# Side-chain substitutions in a nanobody against RecO

The target is the DNA repair protein RecO from Flavobacteriales.

Target sequence: MDITTRGFVLSAVKYGDTRLILRIYTQEFGLRSFIVGNAFAKNKSAALYFPLASVEVFFRLKNNSTLVNAKQLSAANYFHTIHVNPVKSTMVMFLAEVMQMVLKEEESNTLLYRYLEENLIRFDEREKNYADFHLWFLMQLTKFLGFFPNIEAMEQDYFDLENGVFTSESVHVEHLTQTQTQLWKALLQLDFREKQSSAFNQSQRRELLHLLMKYYQIHLPNFFQPKSLEVLHEIFS

Starting nanobody, numbered sequentially along the chain: QLQLVESGGGLVQAGGSMRLSCAASRNVDYIVSGWHRQAPGKQRELVAKIFQFMELYADSVKGRFTISRDNTKNTVYLQMNSLKVEDTAVYYCAALVRDTLKWYWGQGTQVTVSS

Modelled complex:
Amino acid sequence: MDITTRGFVLSAVKYGDTRLILRIYTQEFGLRSFIVGNAFAKNKSAALYFPLASVEVFFRLKNNSTLVNAKQLSAANYFHTIHVNPVKSTMVMFLAEVMQMVLKEEESNTLLYRYLEENLIRFDEREKNYADFHLWFLMQLTKFLGFFPNIEAMEQDYFDLENGVFTSESVHVEHLTQTQTQLWKALLQLDFREKQSSAFNQSQRRELLHLLMKYYQIHLPNFFQPKSLEVLHEIFS
Amino acid sequence: QLQLVESGGGLVQAGGSMRLSCAASRNVDYIVSGWHRQAPGKQRELVAKIFQFMELYADSVKGRFTISRDNTKNTVYLQMNSLKVEDTAVYYCAALVRDTLKWYWGQGTQVTVSS
């Protein structure tokens, strides 16, 4: 059965002399791997192989095949700034690494795909004050992963990372300090879609990113600190 | 500390060719390496970059410019062919380096294309 689906490229790996394996988070089929033949031919665009490139893939779906040939690969959304702005391209390199660890193979999620597509388009179009994007994106992504913070007791002074709740007690091993909890609240209240200015300074963004990575690691047993995390620390410091 | 040193800029007639070089002051493993340019009164823009084995070109230079890398010399090249007056700009070498996890920029080299 021949199929066309939209997706976002998470990684590209050489496969022999002329081919690539792309891991693509697809709208209709979840995270899947594709072989791209003659990948370095002059009529092929390498822009389609970059982290979070927006693509449309034409392929034949086969029974139980985890690796299929991409018969055709083209742009689905044309990004103007994401892949050419050094800060933005570094952010999406990091986000692609995170997504590879948290997205499920061959399991589609239409709401998650729409979330990703809408926000990457918004990020591409944002000309300034986009430094908070990855923090907001990662916090909201936890809704789709099943561990978004419980905000029912948000007036409390501490946040318990392990249970994902606000608490008046600071006795747990993995809780935030009062200062860290105020940052966490500010991030939970941030709506990047509506906020036109930066919510955090450089030091606050570093702290929040560190806390988010701990939160992911606590709630996702197979999550490891992304290799590109230190790149983000340096680019904003 | 790592320094990127550019060379090869200058004056060239339209239709001509020029090769820019960017040498690193020590052995480096690049995550990203590339060239940006800034024309008078305009924003700095990407010209070409290498990420892993993938090359990305600005639409305005596709087919005319070629980026390459010689890892044994720690040097990144930009071969510019069929030059146009609108290619006139200061060209900057840029790289994201794995062992420091920082972006480094060269000082820039002027390329002027005369008609």

Every structure and outcome here is computed, and none comes from a measurement.

## Step 1: Leu101Lys

Leu101Lys, in the nanobody's CDR3, is predicted to improve binding. Leucine rests against Glu230 and Val231 on a RecO helix, and lysine keeps both neighbours. The likely advantage is charge, since lysine still offers a hydrocarbon stem for packing while bringing a positive tip to an acidic surface. This variant becomes the template, the best design so far and the basis for comparison.

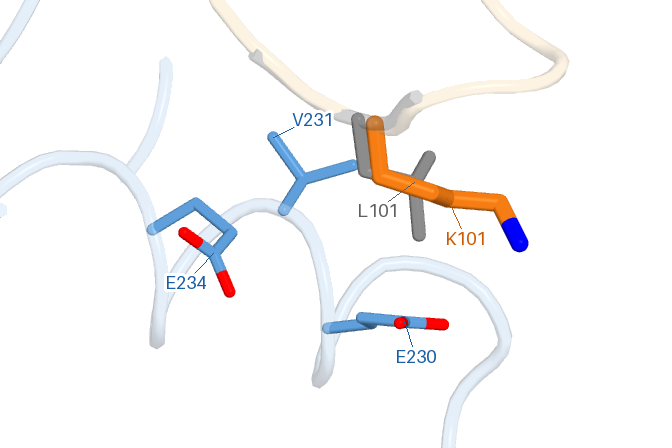
Leu101Lys with RecO Glu230, Val231 and Glu234, showing the old side chain in gray, the new one in orange and the target's residues in blue. Dashes in these pictures mark polar contacts in a single prediction; a bond that most other predictions lack is treated as absent in the text.

## Step 2: Leu96Val

Shortening a CDR3 side chain with Leu96Val is predicted to impair binding. Leucine contacts RecO Val231, whereas the valine variant cannot be placed reliably on the target. Valine may be too short to fill the same space, and the template keeps Leu96.

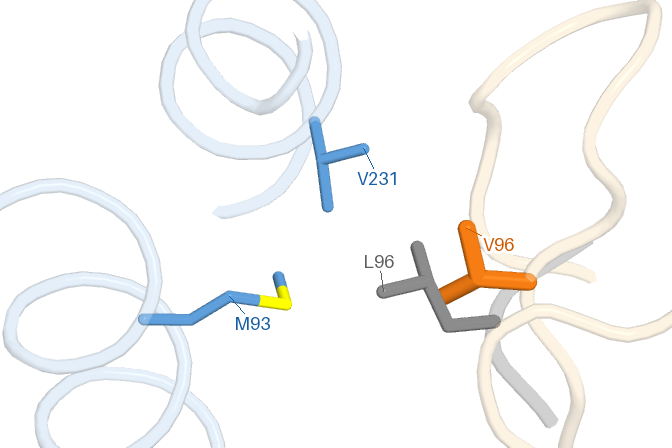
Leu96Val beside RecO Met93 and Val231.

## Step 3: Lys49Tyr

Lys49Tyr, in CDR2, is predicted to destabilize the complex severely. The lysine both lies against RecO Phe50 and makes a hydrogen bond to the backbone of RecO His83. No dependable model emerges with tyrosine, but a rigid ring would probably struggle to reproduce what the flexible chain and its amino group do together. Lys49 stays.

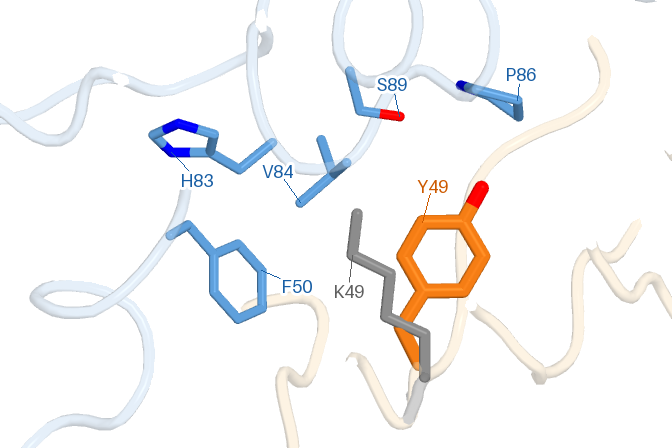
Lys49Tyr with target residues Phe50, His83, Val84, Pro86 and Ser89.

## Step 4: Leu56Val

The CDR2 substitution Leu56Val is predicted to impair binding greatly, so it is dropped. Leucine spans RecO Ala47, Phe50 and His83, while the variant's position on the target is uncertain. Both side chains are hydrophobic, which suggests that reach and shape are what matter here.

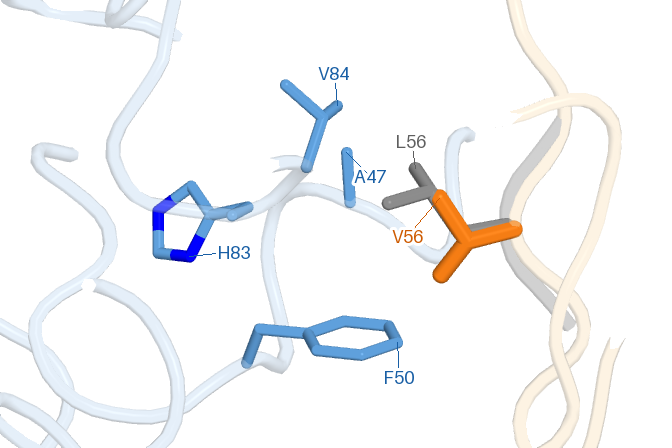
Leu56Val laid onto the template's pose, with RecO Ala47, Phe50, His83 and Val84.

## Step 5: Leu96Asp

Placing an acid in CDR3 through Leu96Asp is predicted to destabilize the complex strongly. The variant yields no trustworthy arrangement to inspect. A reasonable inference is that aspartate gives up leucine's hydrophobic contact with RecO Val231 and puts a charge where it is costly to shed water. The template is unchanged.

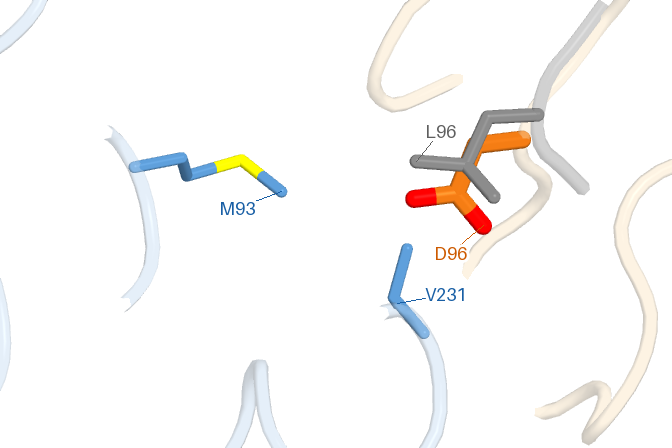
Leu96Asp near the target's Met93 and Val231.

## Step 6: Val32Glu

In CDR1, Val32Glu is predicted to stabilize the complex. Valine has no consistent contact with the target, and glutamate only grazes RecO Ser89. A longer, polar side chain may suit this edge of the interface, though so light a touch does not really explain the gain. Glu32 joins Lys101 in the template.

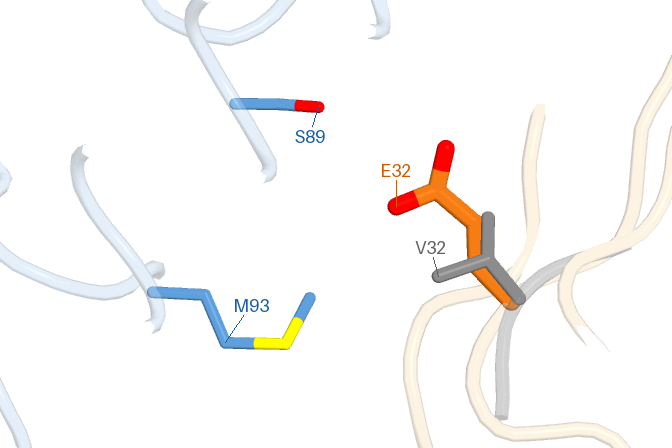
Val32Glu alongside RecO Ser89 and Met93.

## Step 7: Met54Tyr

Met54Tyr, in CDR2, is predicted to impair binding by a wide margin. Methionine fits among RecO Ala12, Tyr49 and Phe50, and with tyrosine the model finds no convincing binding mode. Aromatic neighbours do not guarantee room for another ring, and this one is probably too bulky. The substitution is not carried forward.

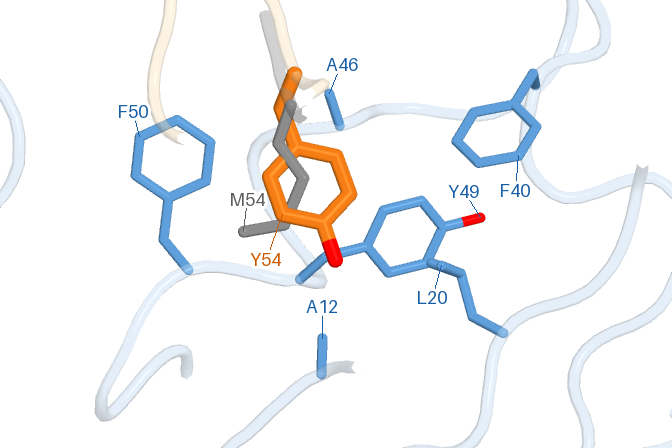
Met54Tyr among RecO Ala12, Leu20, Phe40, Ala46, Tyr49 and Phe50.

## Step 8: Phe53Lys

Next door in CDR2, Phe53Lys is predicted to destabilize the complex greatly. The phenyl ring covers RecO strand residues Ala12, Val13, Lys14 and Leu20, together with Phe40 from a target loop. How the lysine variant would sit is unresolved, but a thin, charged chain seems a poor match for a mostly hydrophobic patch that has a lysine of its own. Phe53 is retained.

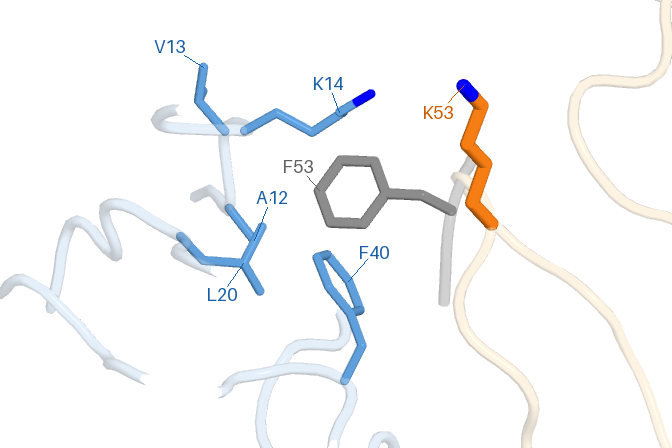
Phe53Lys with RecO Ala12, Val13, Lys14, Leu20 and Phe40.

## Step 9: Trp103Lys

Trp103Lys, in CDR3, is predicted to impair binding severely. Tryptophan leans on RecO Pro86 and Ile235 and forms a hydrogen bond with RecO Thr90. Lysine still reaches the proline and isoleucine, but the hydrogen bond disappears. That loss and the removal of the broad indole surface could both contribute, and this step cannot separate them. The template keeps Trp103.

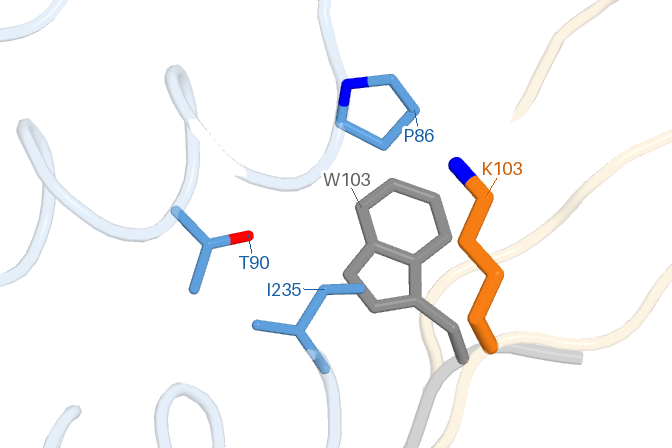
Trp103Lys next to target residues Pro86, Thr90 and Ile235.

## Step 10: Phe53His

Exchanging one ring for another with Phe53His is predicted to destabilize the complex. Of the RecO patch that phenylalanine covers, histidine only brushes Lys14 and Phe40, presumably because it is smaller and more polar. Elsewhere, nanobody Leu96 gains a contact with RecO Met93, but this does not make up the difference, and the variant is set aside.

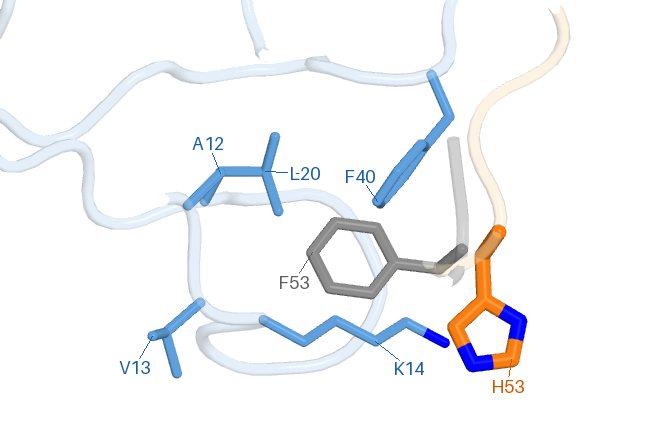
Phe53His and the target's Ala12, Val13, Lys14, Leu20 and Phe40.

## Step 11: Leu96Phe

Enlarging the CDR3 side chain with Leu96Phe is predicted to impair binding strongly. Phenylalanine contacts RecO Val231 as leucine does, but nanobody Lys101 loses its own contact with that valine. The extra bulk may shift how the loop meets the helix, so that the cost appears at a neighbouring residue. Leu96 remains in place.

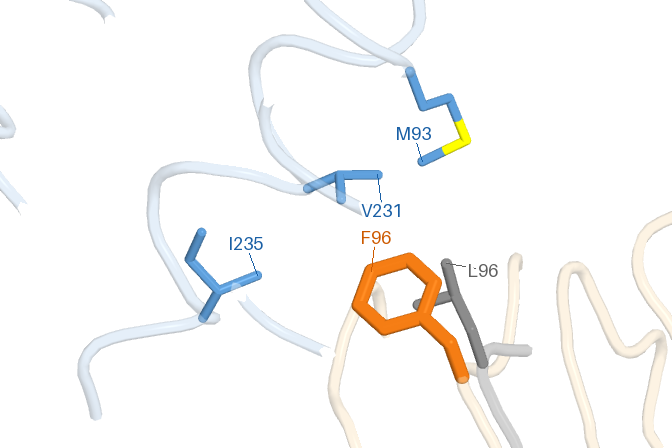
Leu96Phe with RecO Met93, Val231 and Ile235.

## Step 12: Phe53Arg

Phe53Arg is predicted to destabilize the complex severely, and the template stays as it is. With this CDR2 ring gone, the nanobody has no well-defined placement on RecO. Arginine does have a flat end group, but it is charged and strongly hydrated, which probably makes it a poor partner for the target's Val13, Leu20 and Phe40.

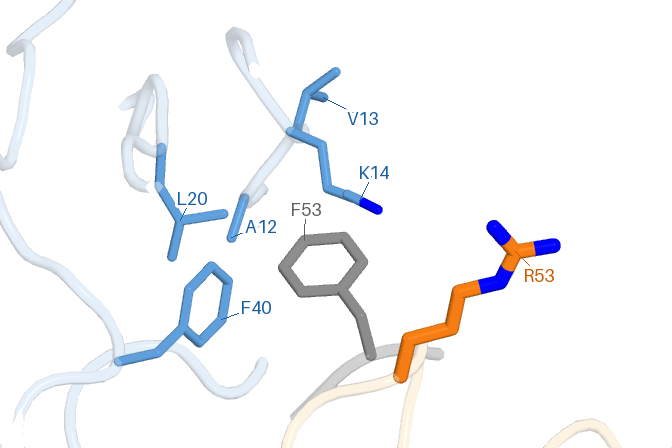
Phe53Arg beside RecO Ala12, Val13, Lys14, Leu20 and Phe40.

## Step 13: Phe53Leu

The hydrophobic swap Phe53Leu is predicted to impair binding greatly. Phenylalanine's broad coverage shrinks to a marginal contact with RecO Lys14, so hydrophobicity alone appears insufficient. Histidine's milder penalty suggests that a flat aromatic ring is part of what this patch needs. Phe53 is kept.

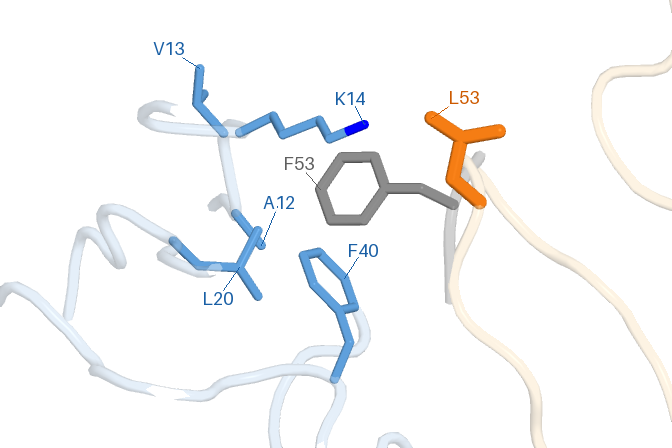
Phe53Leu with target residues Ala12, Val13, Lys14, Leu20 and Phe40.

## Step 14: Met54Leu

Met54Leu, in CDR2, is predicted to improve binding. Leucine keeps methionine's contacts with RecO Tyr49 and Phe50 and gives up the one with RecO Ala12, so the contacts alone do not account for the result. Leucine has fewer rotatable bonds and may fit against the two rings at a smaller cost in flexibility. The template now carries Glu32, Leu54 and Lys101.

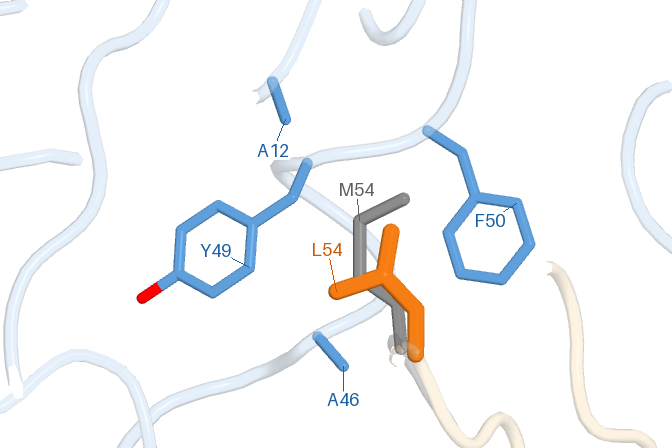
Met54Leu among RecO Ala12, Ala46, Tyr49 and Phe50.

## Step 15: Leu54Ile

Moving the side chain's branch point with Leu54Ile is predicted to destabilize the complex strongly. Isoleucine still meets RecO Tyr49 and Phe50 and adds RecO Ala46, but nanobody Phe53 loses its contact with the target's Ala12. Branching next to the backbone may distort CDR2 enough to disturb that ring. Leu54 stays in the template.

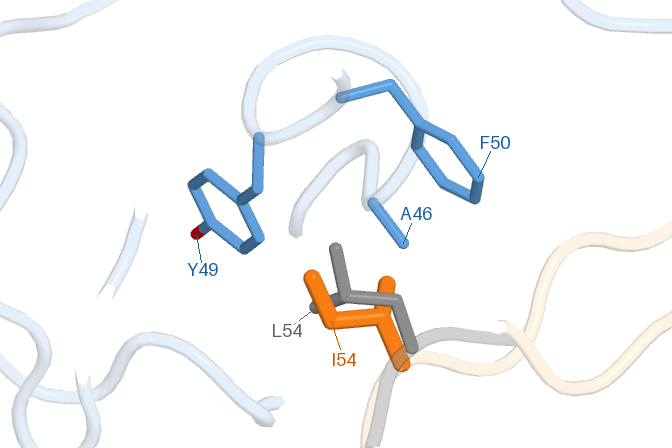
Leu54Ile near RecO Ala46, Tyr49 and Phe50.

## Step 16: Phe53Gly

Removing the side chain with Phe53Gly is predicted to impair binding severely. Glycine makes no lasting contact with the patch that the ring covers, and it may also loosen CDR2. Nanobody Leu54 picks up a contact with RecO Phe40, which is not enough to compensate, and the substitution is discarded.

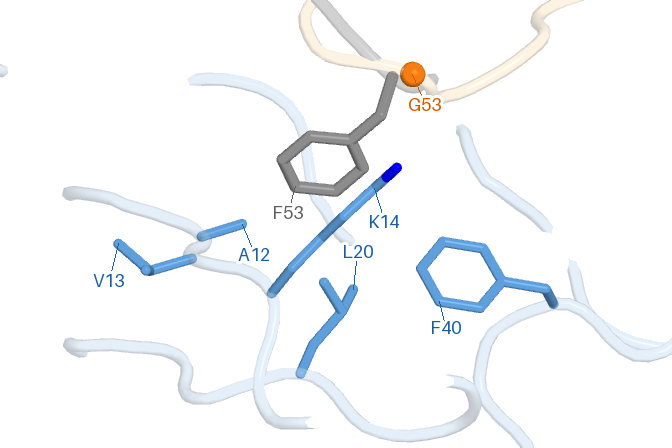
Phe53Gly with the target's Ala12, Val13, Lys14, Leu20 and Phe40.

## The resulting design: Val32Glu/Met54Leu/Leu101Lys

The best design in the series carries Val32Glu/Met54Leu/Leu101Lys, a combination predicted to improve binding greatly over the starting nanobody. Its interface is modelled with moderate confidence.

Final sequence: QLQLVESGGGLVQAGGSMRLSCAASRNVDYIESGWHRQAPGKQRELVAKIFQFLELYADSVKGRFTISRDNTKNTVYLQMNSLKVEDTAVYYCAALVRDTKKWYWGQGTQVTVSS

In this model, nanobody Lys101 forms a salt bridge with RecO Glu230, which supports the charge argument from step 1. Two unchanged nanobody residues also show contacts absent at the start: Ile31 with RecO Met93, and Trp105 with RecO Pro86.

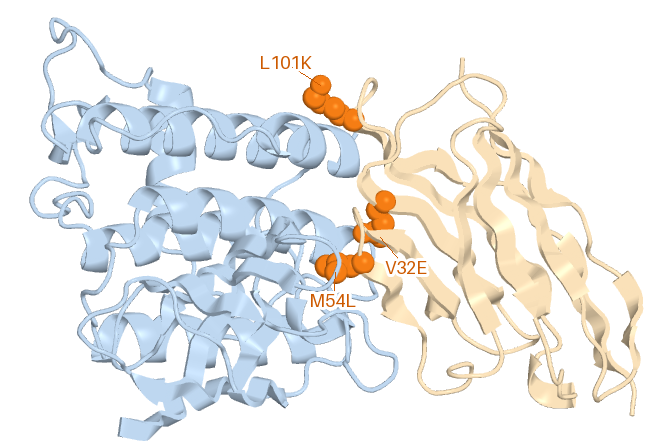
The whole final complex, with RecO in pale blue, the nanobody in pale orange and the side chains that differ from the start as orange spheres.

## What RecO wants from a binder

The predictions favor a closely fitted, largely hydrophobic CDR2. Phenylalanine at position 53 covers the RecO patch around Val13, Leu20 and Phe40 and outperforms every replacement tried. Leucines at 54 and 56 both rest on the target's Phe50, as does lysine at 49, which adds a hydrogen bond to the backbone of RecO His83. Nanobody Phe51 also contacts this region, but its importance is untested.

In CDR3, the models prefer a medium-sized hydrophobic residue, leucine, at 96 against RecO Val231, and tryptophan at 103 for broad packing and a hydrogen bond to RecO Thr90. Charge is favored at particular sites: lysine at 101 beside the target's Glu230, and glutamate at CDR1 position 32, for less clear reasons.

The predictions argue against putting charged residues at 53, 96 or 103, introducing aromatic rings at 49, 54 or 96, and removing the ring at 53. They also disfavor replacing leucine with a beta-branched residue at 54, 56 or 96. On this surface, side-chain shape appears to matter even between residues of nearly identical chemistry.